Scientist: The target is the transcription termination/antitermination protein NusG: MAQQWYVVHVFAGFEKELKKKIEEALEEAGIKDKVSEIVVPPEKIIEIIGLPSGPVARKFYPGYLLVRAEPDPEVFEVIQKVDRVVGFMGGKSPQPLREEEAQKILERLRVTEIKPKPRYQFEPGDRVRVIQGPFANFHGVVEEVKPDKGKVRVLVSIFGRETPVELEFAHVQKI

The starting binder is: GYYMDYSNPEYRRRVLDQYLRGMRRDLKRLVKKGKVKEALALFVKYAMGMDEQLGLTEEDKKEVFAIFEEVFN

Colleague: All structures and changes in binding described here are predictions rather than measurements.

Scientist: What do L42M and E52L do?

Colleague: Binder Leu42 rests on target Phe14, and binder Glu52 on target Pro62, both from helix 2. Predicted binding is about the same, so the parent sequence stays. Each replacement keeps its partner, suggesting that these contacts need only some hydrocarbon surface.

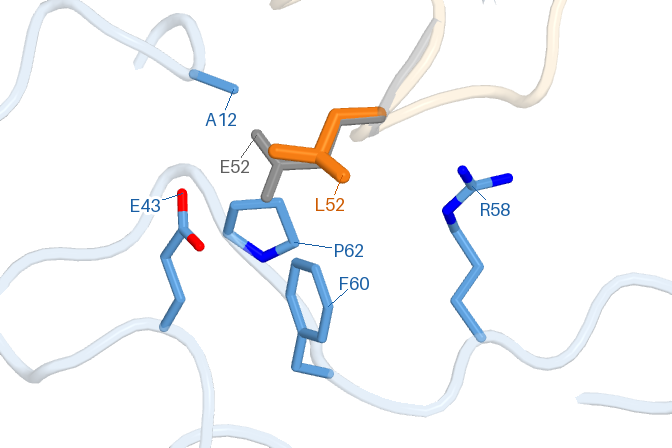
E52L near target Pro62, with the old side chain gray, the new one orange and target residues blue. In every panel, a dashed line is a polar contact in that particular model; the discussion ignores those that don't recur across predictions.

Scientist: And M48Y with G49I, in the same helix?

Colleague: Met48 lies against target Pro134 and Phe135, while Gly49 grazes target Ala12. The variant is a far poorer predicted binder, with no reliable placement on NusG. The added bulk may not fit, but neither mutation can be blamed alone.

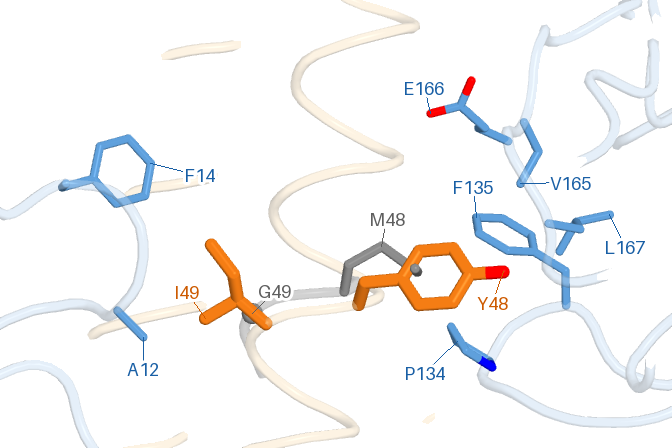
M48Y and G49I with target Ala12, Pro134 and Phe135.

Scientist: What about D51V and Q53W?

Colleague: Asp51 touches target Pro134. Gln53 contacts target His9 and Ala12, and hydrogen-bonds to that histidine and the target backbone at Val10 and Pro62. This is a poorer predicted binder. Val51 meets target Gly133 and Pro134, and Trp53 meets target Pro62 and Gly63, but the glutamine's hydrogen bonds are gone, which is a likely cost.

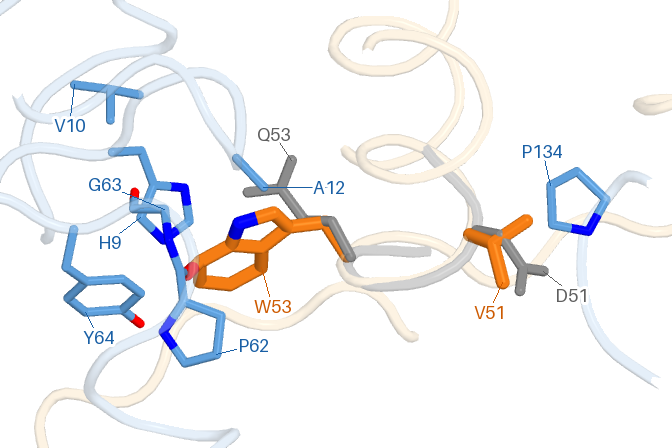
Q53W and D51V with target His9, Pro62, Gly63 and Pro134.

Scientist: How do Y19F, D26E and K45Y fare?

Colleague: In helix 1, Tyr19 touches target Phe11 and hydrogen-bonds to the target's Ala12 backbone, while Asp26 forms a salt bridge with target Arg84. In helix 2, Lys45 lies on target Phe14 and pairs with target Glu17. The result is a much poorer predicted binder. Its position is too uncertain to assign contacts, though removing a hydroxyl, lengthening an acid and losing a positive charge could each disrupt a polar link.

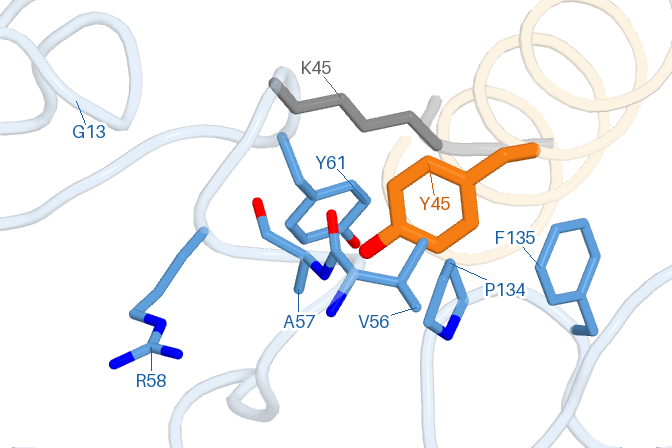
K45Y with target Gly13, Arg58 and Tyr61.

Scientist: What happens with M4Q and Y6H in the N-terminal loop?

Colleague: Met4 and Tyr6 both touch target His9, the tyrosine also through a hydrogen bond. The variant is a comparable predicted binder and is not kept. Gln4 only brushes target Met89, while His6 contacts target His9 and hydrogen-bonds to target Tyr64, so gains may offset losses.

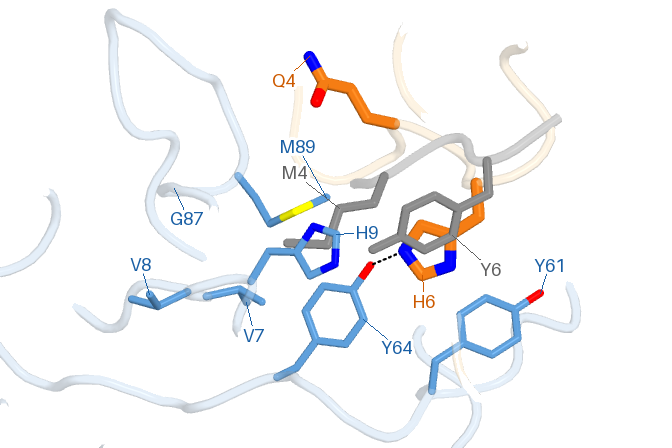
M4Q and Y6H with target His9, Tyr64 and Met89.

Scientist: And Q18N with Y46E?

Colleague: Gln18, in helix 1, touches target Phe11. Tyr46, in helix 2, sits against target Phe11 and Phe14 and hydrogen-bonds to target Arg84. These mutations give a poorer predicted binder. Neither new residue holds a steady contact, plausibly because shorter, polar side chains cannot cover this aromatic patch.

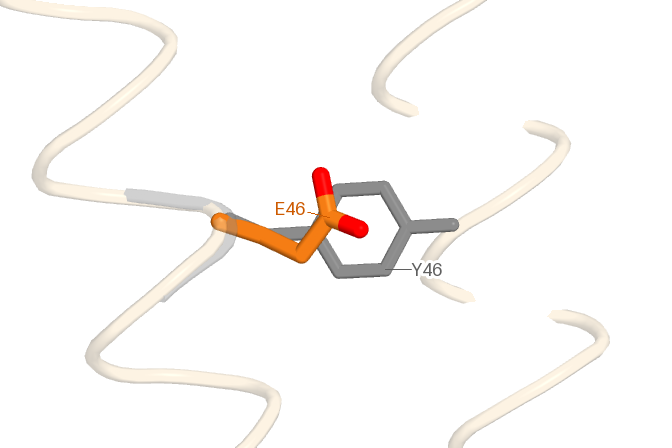
Y46E, with the old binder overlaid on the new pose and no target residue near enough to draw.

Scientist: What do Q18K and F65K do?

Colleague: Gln18 touches target Phe11, and Phe65, in helix 3, nestles among target Pro134, Phe135, Phe138, Ile158 and Phe159. The variant is a better predicted binder and becomes the parent sequence. Lys18 still meets target Phe11, but Lys65 retains only target Phe159, and some nearby packing disappears. The contacts do not explain the gain.

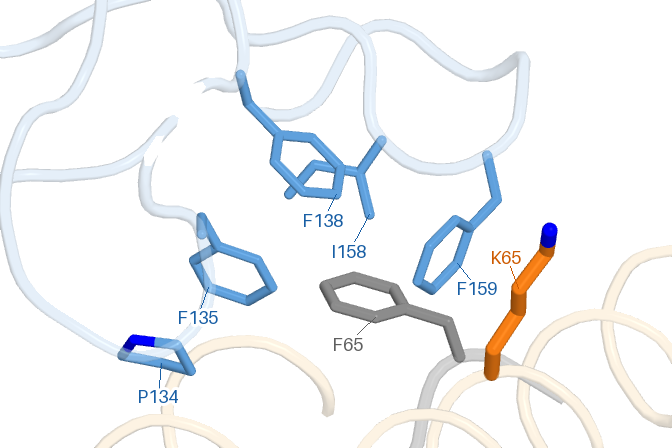
F65K with target Pro134, Phe135, Phe138, Ile158 and Phe159.

Scientist: What about Y2W and K65W?

Colleague: Tyr2, in the loop, contacts target Leu97, Glu101 and Ile105, and Lys65 contacts target Phe159. Predicted binding hardly moves, and the parent sequence stands. Trp2 reaches target Val7, Tyr64, Met89 and Ile105. Trp65 meets target Phe135 and Phe138 and hydrogen-bonds to the target's Pro134 backbone. More aromatic contact apparently does not guarantee a gain.

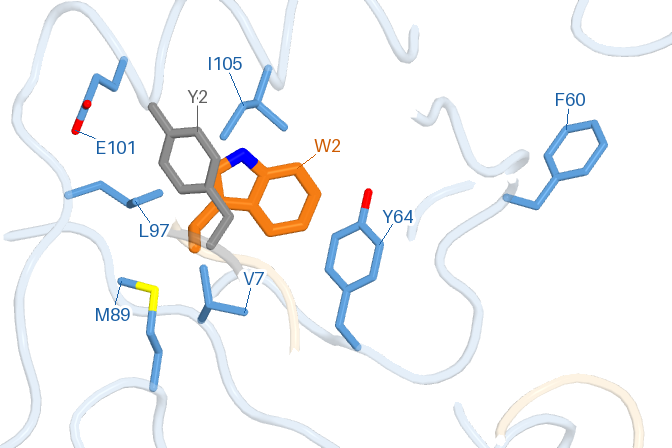
Y2W with target Val7, Tyr64, Met89 and Ile105.

Scientist: And M4I with R25F?

Colleague: Met4 now only skims target His9. Arg25, in helix 1, forms a salt bridge with target Asp83, close to the like-charged target Arg84. This one is a poorer predicted binder. Ile4 settles against the histidine, but Phe25 finds no stable partner, so the lost salt bridge is the likelier cause.

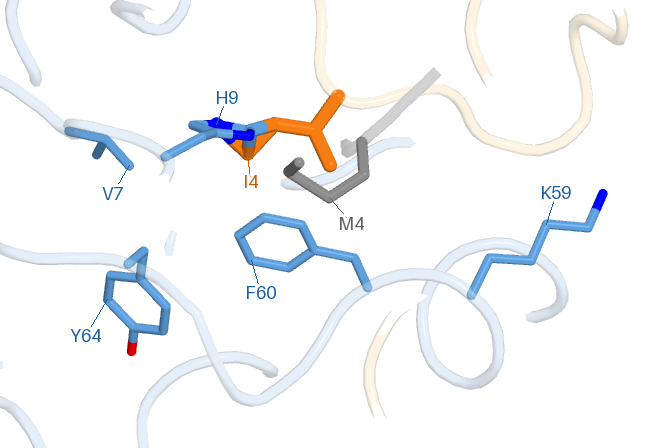
M4I with target Val7, His9 and Tyr64.

Scientist: How about D26N and K45L?

Colleague: Asp26 pairs with target Arg84, and Lys45 pairs with target Glu17 while lying on target Phe14. A far poorer predicted binder results, with no dependable bound arrangement. Both charges are removed, so broken salt bridges are a reasonable explanation, although the two effects cannot be separated.

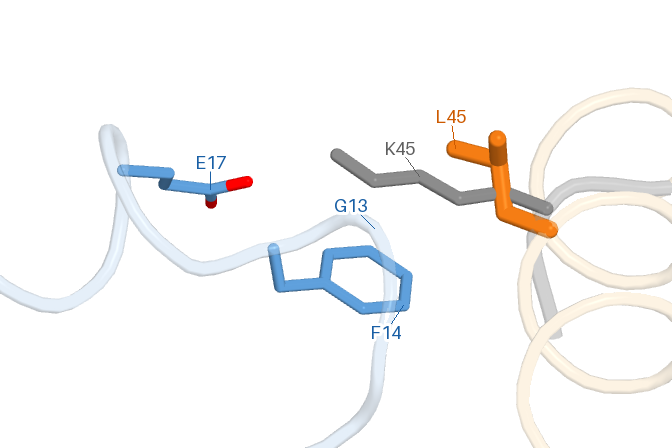
K45L with target Gly13, Phe14 and Glu17.

Scientist: What comes of V36A and F68V?

Colleague: Val36, in helix 2, grazes target Arg161, and Phe68, in helix 3, covers target Ile158, Phe159 and Arg161. The variant is a similar predicted binder and is not carried forward. Ala36 still grazes the arginine, Val68 keeps only target Phe159, and binder Phe72 lets go of target Arg161. Restored helix 2 packing on target Pro134 and Phe135 may compensate.

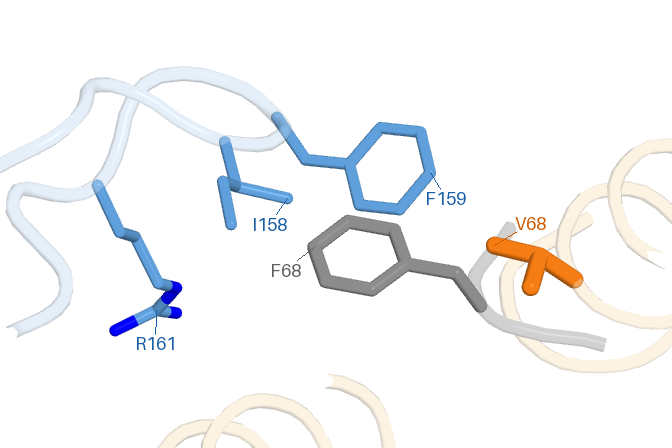
F68V with target Ile158, Phe159 and Arg161.

Scientist: And Y3D with Q53V?

Colleague: Here Tyr3 leans on target Lys59, while Gln53 touches target Ala12 and hydrogen-bonds to the target backbone at Val10 and Pro62. The pair makes a poorer predicted binder. Asp3 has no lasting contact, and Val53 merely touches target Pro62. As with tryptophan, the missing hydrogen bonds at position 53 probably matter, though Y3D may contribute.

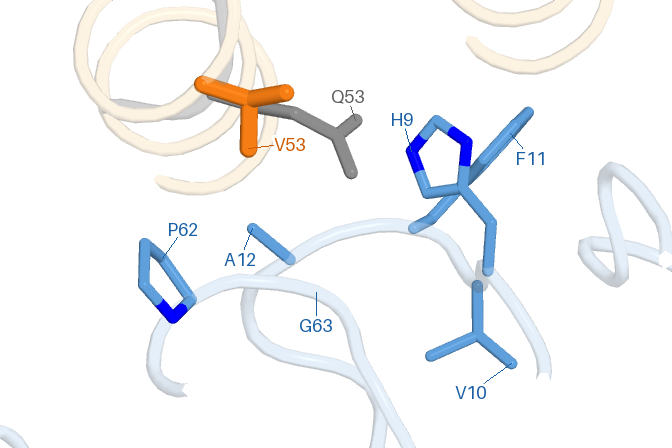
Q53V with target Val10, Ala12 and Pro62.

Scientist: What about V15R and R25K in helix 1?

Colleague: Val15 touches target Val86, and Arg25 pairs with target Asp83. The variant is a poorer predicted binder. Arg15 keeps the valine contact, but Lys25 loses the salt bridge despite its positive charge. Arginine's reach and shape may be needed there, although V15R could share the blame.

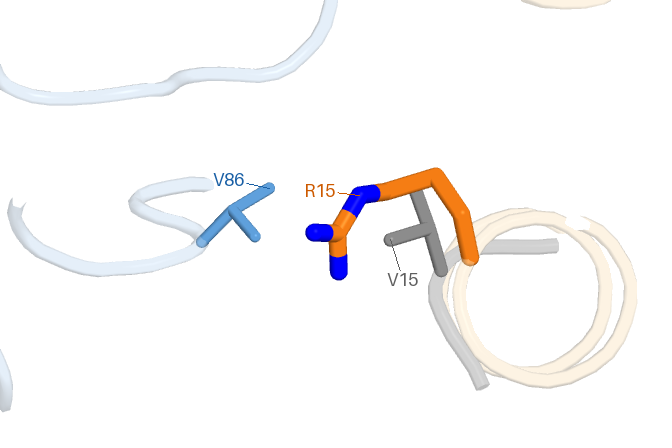
V15R with target Val86.

Scientist: How do K18M and M48E fare?

Colleague: Lys18 lies on target Phe11, and Met48 on target Pro134. Together the mutations yield a poorer predicted binder. Both contacts persist, and Met18 adds target Val86, so lost contacts are not the explanation. Placing the charge of Glu48 against a nonpolar surface may be costly.

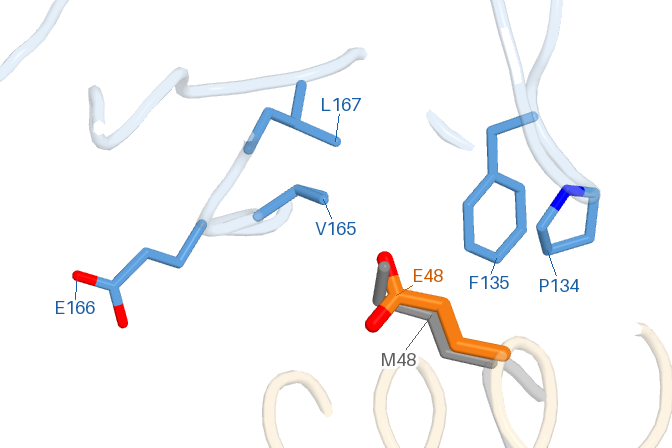
M48E with target Pro134, Phe135 and Glu166.

Scientist: What do Y6F, A47S and F68Y do?

Colleague: In this parent sequence Tyr6 has no consistent partner, Ala47 in helix 2 touches target Phe135, and Phe68 covers target Ile158, Phe159 and Arg161. This is a better predicted binder, and all three mutations join the parent sequence. Phe6 meets target His9 and Tyr61, and Ser47 meets target Pro134 and Phe135. Tyr68 stays on target Phe159 and hydrogen-bonds to target Arg161 and the target's Ile158 backbone. Adding a hydroxyl while keeping the ring plausibly helps, but no variant isolates it.

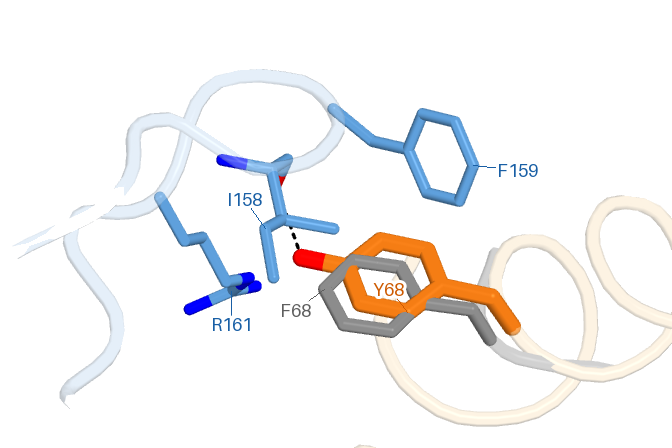
F68Y with target Ile158, Phe159 and Arg161.

Scientist: And Y2P with M4F?

Colleague: Tyr2 now only brushes target Leu51, and Met4 touches target His9. The variant is a better predicted binder and becomes the parent sequence. Pro2 rests on target Tyr61, and its backbone hydrogen-bonds to target Tyr64. Phe4 fits among target Val7, Val8, His9, Tyr64, Phe88 and Met89, while binder Tyr3 gains target Val7, Tyr64 and Leu97. Proline may stiffen the loop as phenylalanine fills a largely hydrophobic site, but the credit belongs to the pair.

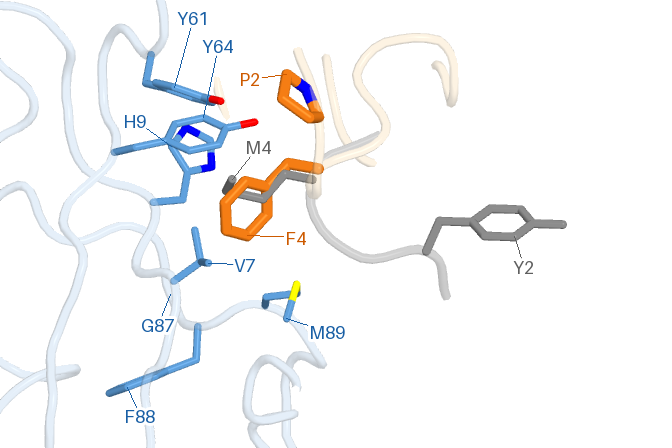
M4F and Y2P with target Val7, His9, Tyr61, Tyr64, Phe88 and Met89.

Scientist: Which design is best overall?

Colleague: The one carrying Y2P, M4F, Y6F, Q18K, A47S, F65K and F68Y is a far better predicted binder than the start, with a confidently modelled interface. Its sequence is: GPYFDFSNPEYRRRVLDKYLRGMRRDLKRLVKKGKVKEALALFVKYSMGMDEQLGLTEEDKKEVKAIYEEVFN

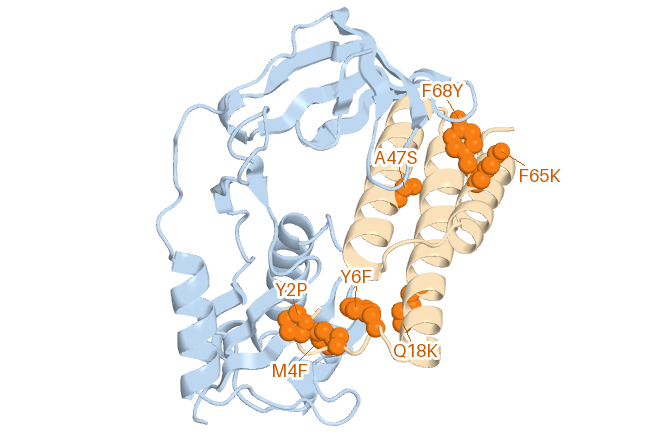
The whole final complex, with the target pale blue, the binder pale orange and side chains that differ from the start as orange spheres.

Scientist: So what does this target want from a binder?

Colleague: The predictions favor nonpolar packing held in place by specific polar links. In the binder's loop, that means proline at 2 and aromatic rings at 3, 4 and 6, covering the surface around target His9, Tyr64 and Met89. In the helices, they favor keeping Tyr19 and Tyr46 on the patch formed by target Phe11 and Phe14, Gln53 for its bonds to the target backbone, and Arg25, Asp26 and Lys45 opposite target Asp83, Arg84 and Glu17, respectively.

Against target Pro134 and Phe135, they favor a small residue at binder position 47 and a flexible, nonpolar one at 48, with tyrosine at 68 beside target Phe159 and Arg161. Lysines at 18 and 65 are favored together, for unclear reasons, and positions 42 and 52 appear tolerant.

The predictions argue against disturbing the salt bridges, replacing Gln53 with a hydrophobic residue, putting an acid at 46 or 48, or enlarging 48 and 49 together. Because every variant combines mutations, each preference at a single position remains an inference.